# Redesigning a minibinder for a Kp4 domain protein

The target is a killer toxin Kp4 domain-containing protein.

Target sequence: MHSNTAITILIALAGIGSVSAKGINCEGAAGCSFAGTGIAKKLQGYINSASDSTWFNNGQQIACANGICAFFQGTGGGWGSDAKRLAADIVGHGCGVCGSAPFYYPNPNDISTYGEMTFNAVGKDCGVCLCSDPNCSDP

Starting binder sequence: NLVEKEILELYINQNGKKQHVKKEFFPYKHFYGSKEEEYEIDADDEFEEKFEKFKKRYREKMADLQKDEEILEFDFKKGNLEVKIRVIMIKKQ

The predicted pose of the binder on its target:
Amino acid sequence: MHSNTAITILIALAGIGSVSAKGINCEGAAGCSFAGTGIAKKLQGYINSASDSTWFNNGQQIACANGICAFFQGTGGGWGSDAKRLAADIVGHGCGVCGSAPFYYPNPNDISTYGEMTFNAVGKDCGVCLCSDPNCSDP
Amino acid sequence: NLVEKEILELYINQNGKKQHVKKEFFPYKHFYGSKEEEYEIDADDEFEEKFEKFKKRYREKMADLQKDEEILEFDFKKGNLEVKIRVIMIKKQ
């Protein structure tokens, strides 16, 4: 018996404008193309369950789904409230899977100085969960 | 992260409709871009199982990139569906 499903490979394209480290982008590693649809919204959902006052170190995985994780990059770290704000910015921009928002988006709108929150492919993830959830890692 | 650059080649022939894409990724450099292009595959259980294994191998290699260049390939052909994927991972120097 066959069960047919639609599998979507999604490829982010550079916009018409100049390439810069400013604004929100939907770029990431090639693994972003293989993760499926709706991943950014799923990550946002997990992130919204975090406490505003939870501290996340730079590079610490905050939430993961299908090999895509949310984490701060190029920062000194951030709070759960920062993660919630920036996840909404990435999703609101229209990113389906991966993407990045400058830490202080929209102003200053510069990743190179203050870093970012990113949804991006990783080699090892925490599962399909908010990574600080004690039940995380039971897929 | 050890990956500097990736090159994705994607070929899909689905019911005679052929699509071919090549894209360079710089996973940890940022480009201004907001457009996404979707390539939809009508998959059966066999495709899905093999594709899940490919995705797992991709993640494992990304986690533990030993060579300066690694190539991962996926090949599937069944009935009116042919999908070929090549990912070349290039390590930071």

All structures and binding changes here are computed predictions, not lab measurements.

## p.Phe31Asp

If p.Phe31Asp is applied to the binder, binding is predicted to go down. The loop phenylalanine rests against target Glu27, while aspartate finds no lasting partner, although binder Ser34 picks up a hydrogen bond to Glu27. Losing the ring and bringing like charges together may both hurt. The starting design remains the parent sequence, on which the next variant is built.

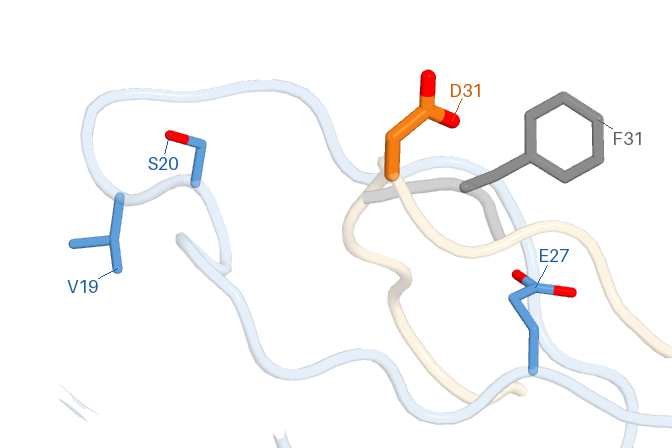
Close-up of p.Phe31Asp, with the old side chain in gray, the new one in orange, and target Val19, Ser20 and Glu27 in blue. In every panel, a dashed line is a polar contact in that particular model; the description keeps to bonds found in a majority of the models.

## p.Tyr39Phe

The p.Tyr39Phe variant's predicted engagement with the target remains steady. In the binder's third strand, either residue pairs its backbone with target Ile9 and leans on target Ile11, so the hydroxyl seems dispensable. A new salt bridge from binder Arg59 to target Asp125 brings no evident benefit, and Tyr39 stays.

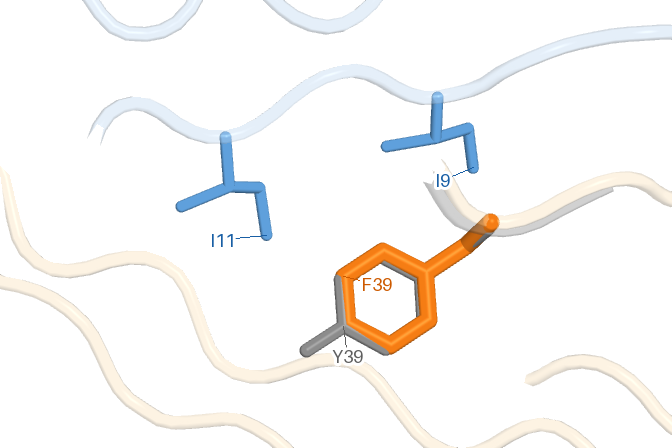
The p.Tyr39Phe site with target Ile9 and Ile11.

## p.Val87Ile

Under p.Val87Ile, modelled affinity for the target goes down. Valine in the fifth strand touches target Phe34. Isoleucine also reaches target Ala30, but binder Leu8 loses its own contact with Phe34. The extra carbon may crowd an already snug hydrophobic cluster, and the mutation is dropped.

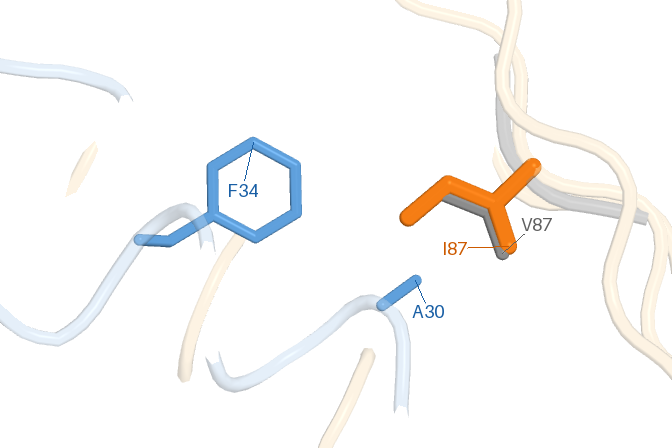
The p.Val87Ile site with target Ala30 and Phe34.

## p.Phe25Tyr

With p.Phe25Tyr, interaction with the target is expected to be disfavoured. This second-strand ring still covers target Ala29 and Ala30 and adds a hydrogen bond to target Ser33, while binder Glu36 loses touch with target Ala12. The new bond may not repay the cost of stripping water from the hydroxyl. The parent sequence stands.

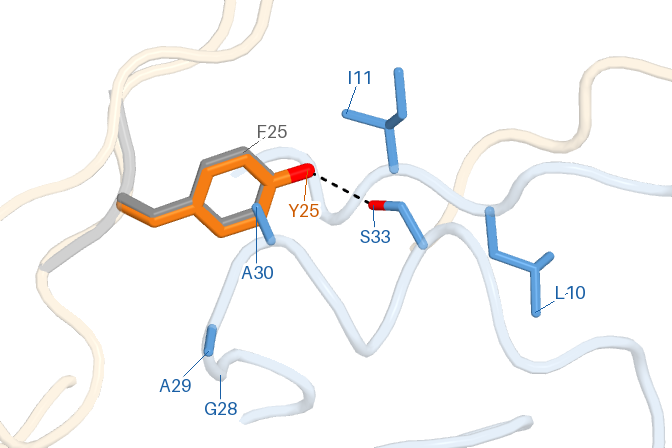
The p.Phe25Tyr site with target Ala29, Ala30 and Ser33.

## p.Met62Leu

For p.Met62Leu, the prediction is a binder on par with the parent sequence. From the binder's helix, methionine and leucine both lie against target Ala121, Val122 and Gly123. Either nonpolar chain apparently covers this patch adequately, and leucine is not adopted.

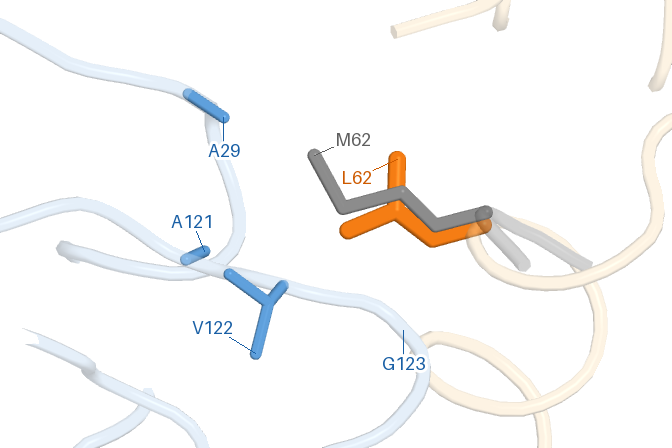
The p.Met62Leu site with target Ala121, Val122 and Gly123.

## p.Phe25His/p.Met62Lys/p.Ala63Glu

If p.Phe25His/p.Met62Lys/p.Ala63Glu is applied, binding is predicted to go up. Where phenylalanine offered only packing, His25 hydrogen-bonds to target Glu27, Asn120 and the Gly28 backbone. On the helix, Lys62 keeps methionine's contacts, and Glu63 reaches beyond target Gly123 to bond with the Lys124 backbone. Binder Lys23 gives up its salt bridge to target Glu27.

Histidine can both donate and accept hydrogen bonds, which plausibly suits this polar spot, but the gain belongs to the mutations together. All three enter the parent sequence.

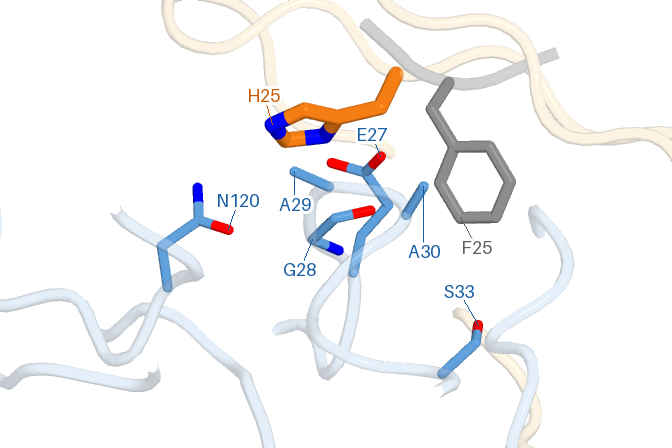
The p.Phe25His site with target Glu27, Gly28, Ala29 and Asn120.

## p.Phe31Gln/p.Asp45Ser/p.Glu63Phe

The p.Phe31Gln/p.Asp45Ser/p.Glu63Phe variant's predicted engagement fades sharply. Loop residue Phe31 only grazes the target in the parent sequence, whereas Gln31 contacts target Asn25 and Glu27. On the helix, Ser45 loses aspartate's faint touch on target His2 and Ser3, and Phe63 loses glutamate's hold on target Gly123 and Lys124. That last loss is a plausible cause, though it is not isolated. None is kept.

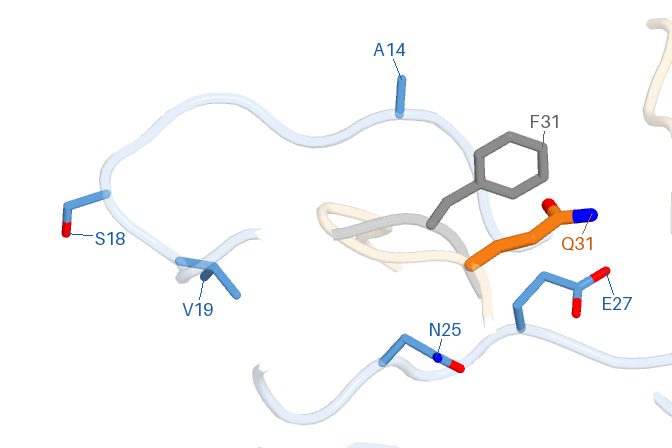
The p.Phe31Gln site with target Ala14, Asn25 and Glu27.

## p.His25Gln

Under p.His25Gln, computed affinity goes down. Glutamine still sits against target Gly28 and Ala29 but makes none of histidine's hydrogen bonds. Polarity alone seems insufficient: the rigid ring probably holds its nitrogens where the target can use them. His25 stays.

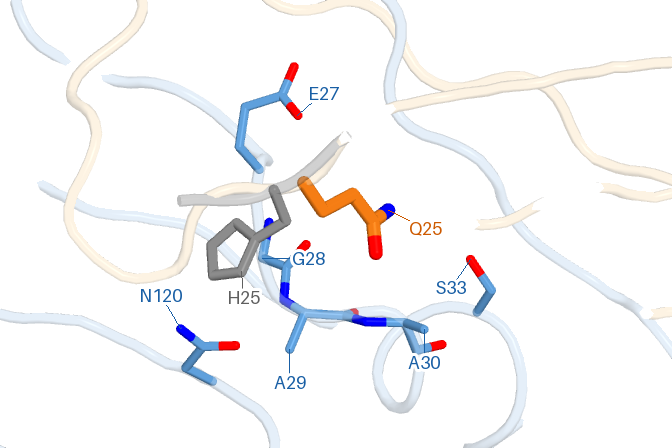
The p.His25Gln site with target Glu27, Gly28, Ala29 and Asn120.

## p.His25Tyr

With p.His25Tyr, the modelled interaction is disfavoured. Tyrosine again bonds to target Ser33, but the bonds to target Glu27, Gly28 and Asn120 disappear. Together with the glutamine result, this suggests that the site prefers a ring that is both compact and polar. The parent sequence is unchanged.

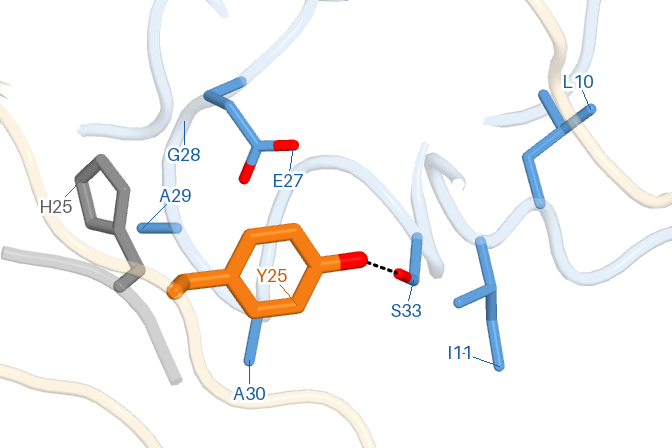
The p.His25Tyr site with target Glu27, Gly28, Ala30 and Ser33.

## p.Lys62Gln

For p.Lys62Gln, the prediction is a much looser binder than the parent sequence. Glutamine bonds to the backbone of target Ala121, but its packing shrinks to Val122 alone. Methionine, leucine and lysine all span target Ala121 to Gly123, so coverage may matter more than charge. Binder Lys23 also loses its bond to the target Gly28 backbone. Lys62 is retained.

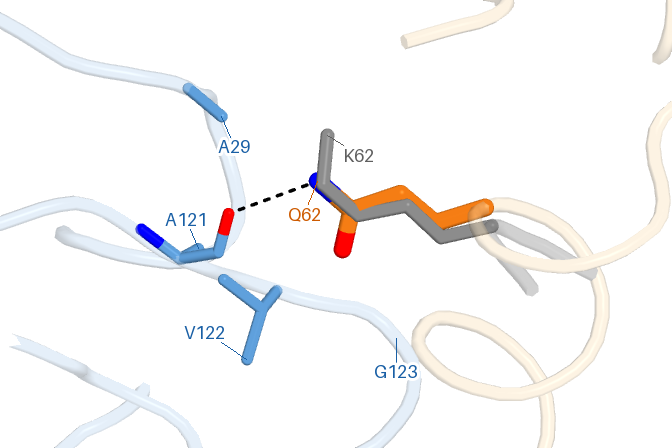
The p.Lys62Gln site with target Ala121, Val122 and Gly123.

## p.Leu10Met/p.Pro27Asp/p.Phe31Tyr

If p.Leu10Met/p.Pro27Asp/p.Phe31Tyr is applied, binding is expected to go up. Met10, in the first strand, keeps leucine's contacts with target Ile9 and Ile11. In the loop, Asp27 offers target Gln73 a side-chain hydrogen bond where proline used its backbone. Tyr31 turns a glancing contact into packing against target Ala14, Asn25 and Glu27, and nearby binder Tyr28 gains a bond to the target Ile111 backbone.

A better-seated loop could explain the gain, though no single mutation can claim it. This becomes the parent sequence.

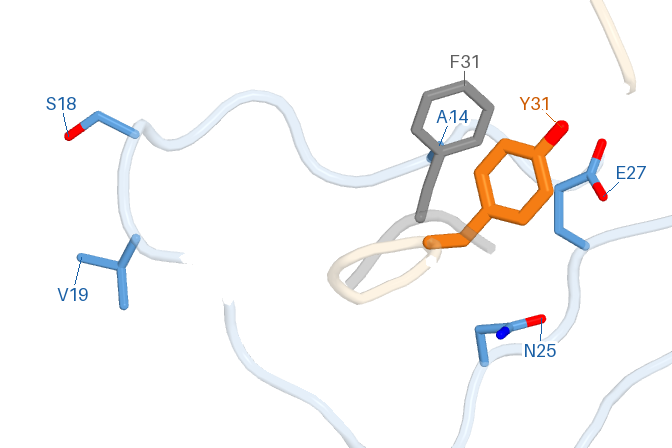
The p.Phe31Tyr site with target Ala14, Asn25 and Glu27.

## p.His30Asp

The p.His30Asp variant's computed engagement remains steady. The loop histidine touches target Lys22 and Ile111 and bonds to target Ser112, while aspartate keeps only Ile111. The lost contacts apparently contribute little in this pose. With nothing gained, His30 stays.

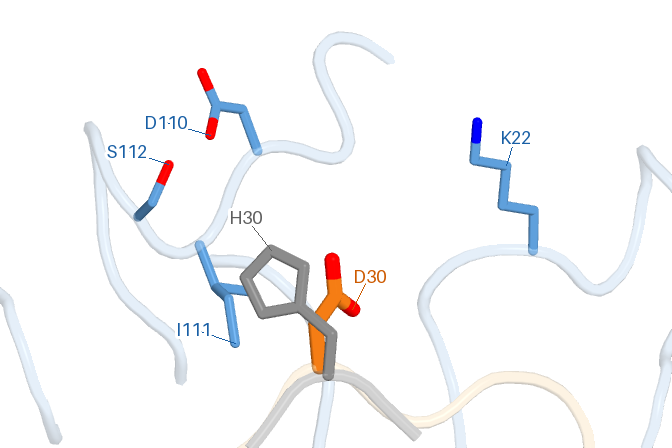
The p.His30Asp site with target Lys22, Ile111 and Ser112.

## p.Glu24Trp/p.Tyr28Arg/p.Val87Met

Under p.Glu24Trp/p.Tyr28Arg/p.Val87Met, predicted affinity drops steeply. The variant cannot be placed reliably on the target, so its contacts are unknown. In the parent sequence, second-strand Glu24 just brushes target Glu27, loop Tyr28 nestles among target Gln73, Gly74, Ile111 and Glu116, and Val87 meets target Ala30 and Phe34. Disturbing either packed site could be costly, but the effects cannot be separated. All three are discarded.

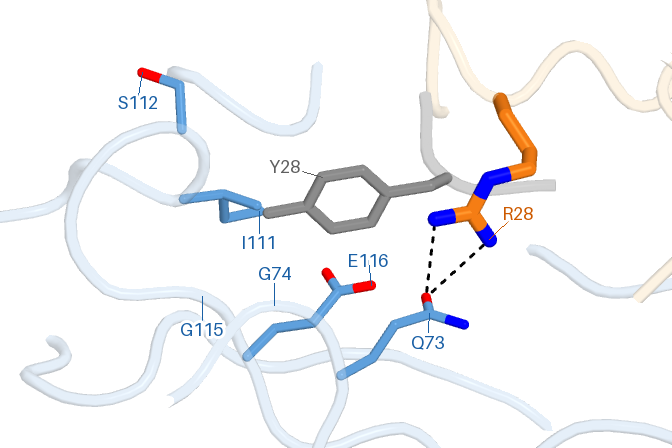
The p.Tyr28Arg site with target Gln73, Gly74, Ile111 and Glu116.

## p.Tyr28Met/p.Tyr32Thr/p.Phe51Met

With p.Tyr28Met/p.Tyr32Thr/p.Phe51Met, interaction is predicted to be disfavoured. Met28 retains only target Gln73. In the same loop, Thr32 loses tyrosine's contacts with target Gly15, Gly17 and Ala21 and merely skims Ile24 and Asn25. On the helix, Met51 lets go of target Ile7 and Ile9 and hardly reaches Phe34. Each mutation removes an aromatic ring, so thinner packing is a reasonable shared explanation. The parent sequence stands.

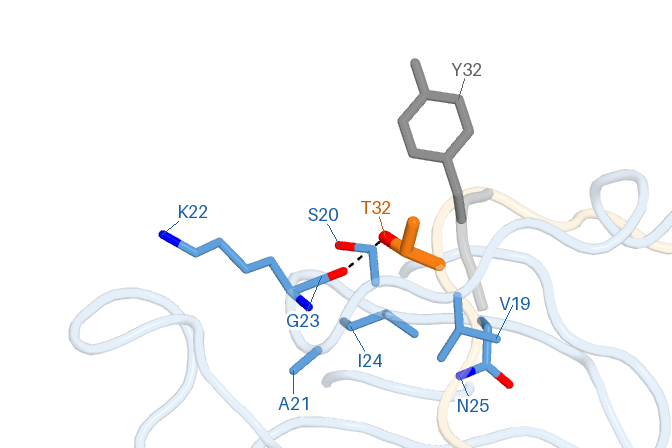
The p.Tyr32Thr site with target Ala21, Ile24 and Asn25.

## p.Ala43Gln

For p.Ala43Gln, the prediction is a tighter binder than the parent sequence. Alanine, in the loop after the third strand, pairs its backbone with target Thr5 and touches Ile7. Glutamine instead lies against target His2 and Ser3, with its backbone bonding to Asn4.

The pose shifts too: binder Met10 and Ile12 now meet target Ile7, and binder Gln19 meets target Ile9. The longer, polar side chain may suit the target's polar N-terminus, though the benefit could also come from the wider rearrangement. Gln43 joins the parent sequence.

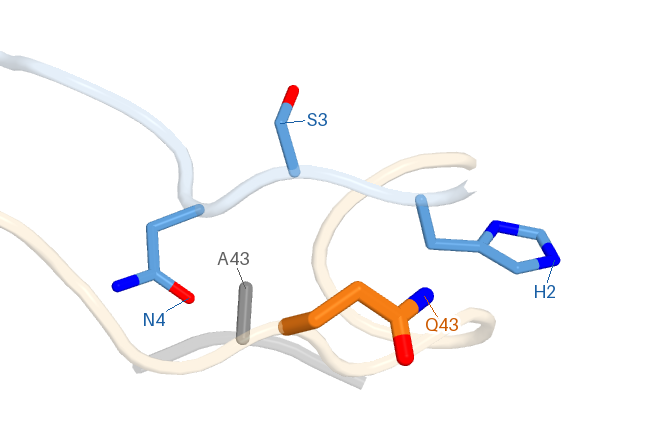
The p.Ala43Gln site with target His2, Ser3 and Asn4, with the old binder laid onto the new pose.

## p.Lys55Leu/p.Glu63His/p.Ile85Arg

If p.Lys55Leu/p.Glu63His/p.Ile85Arg is applied, binding is predicted to fall a long way. No trustworthy pose emerges, leaving only the old contacts as clues. Helix residue Lys55 and fifth-strand Ile85 both flank target Phe34, while Glu63 holds target Gly123 and Lys124. Putting arginine's charge into a hydrophobic cluster is one suspect, and replacing Glu63 is another. None is carried forward.

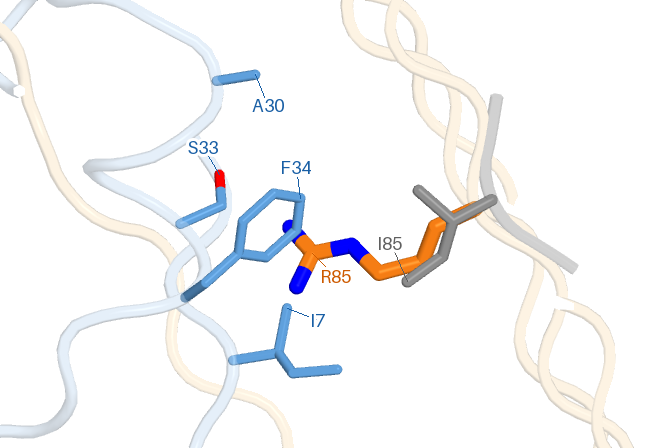
The p.Ile85Arg site with target Ile7, Ala30, Ser33 and Phe34, with the variant laid onto the earlier design's pose.

## p.Val21Asn

The p.Val21Asn variant's modelled engagement fades severely. Valine in the second strand rests on target Ile9, whereas asparagine sits by target Ile11 and Leu13, whose greasy side chains offer its amide no hydrogen bonds. Farther away, binder Tyr28 loses its hold on target Ile111 and Glu116, so the mismatch may unsettle the wider interface. Val21 stays.

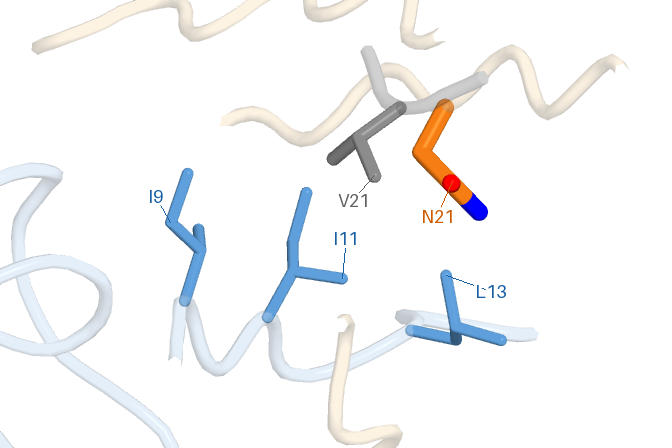
The p.Val21Asn site with target Ile9, Ile11 and Leu13.

## p.Tyr28Asp

Under p.Tyr28Asp, predicted affinity goes down. The loop tyrosine spans target Gln73, Gly74, Ile111 and Glu116 and bonds to the Ile111 backbone, while aspartate makes no persistent contact. It is probably too short, and target Glu116 may repel it. This isolated change supports a role for the ring, as the arginine and methionine combinations suggest. Tyr28 is retained.

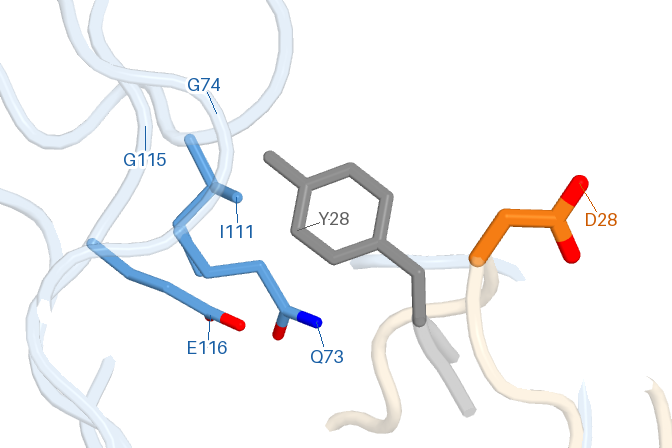
The p.Tyr28Asp site with target Gln73, Gly74, Ile111 and Glu116.

## The resulting design

The best design is p.Leu10Met/p.Phe25His/p.Pro27Asp/p.Phe31Tyr/p.Ala43Gln/p.Met62Lys/p.Ala63Glu. It is predicted to bind far better than the starting design, and its interface is modelled with confidence.

Final binder sequence: NLVEKEILEMYINQNGKKQHVKKEHFDYKHYYGSKEEEYEIDQDDEFEEKFEKFKKRYREKKEDLQKDEEILEFDFKKGNLEVKIRVIMIKKQ

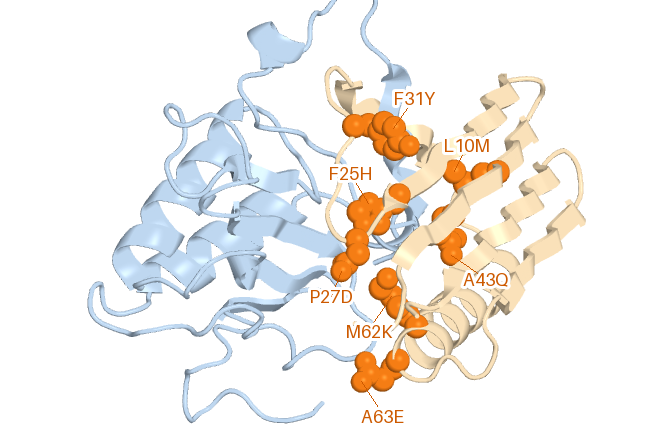
The whole final complex, with the target in pale blue, the binder in pale orange, and side chains that differ from the start as orange spheres.

## What this target wants from a binder

The predictions favour a binder strand that pairs with the target's N-terminal strand. In the final pose, binder Lys35, Glu37, Tyr39 and Ile41 bond backbone to backbone with target Ile11, Ile9, Ile7 and Thr5, a register two residues away from the starting one. Polar Gln43 sits at the end of this pairing, while nonpolar binder Met10, Ile12 and Val21 cover target Ile7 and Ile9.

Target Phe34 appears to want a snug hydrophobic surround, supplied by binder Phe51, Phe54, Ile85 and Val87. Near target Glu27 and Asn120, the predictions favour histidine at binder position 25, followed by aromatic rings at loop positions 28 and 31. On the binder's helix, they favour enough hydrocarbon at position 62 to span target Ala121 to Gly123. Glutamate at position 63 also looks useful, although it is only ever changed alongside other residues.

The changes to avoid, by these predictions, are a polar amide at binder position 21, glutamine or tyrosine at 25, aspartate at 28 or 31, glutamine at 62, and extra bulk or possibly buried charge beside target Phe34. A new hydrogen bond is no guarantee of better predicted binding, especially when existing packing is lost along the way.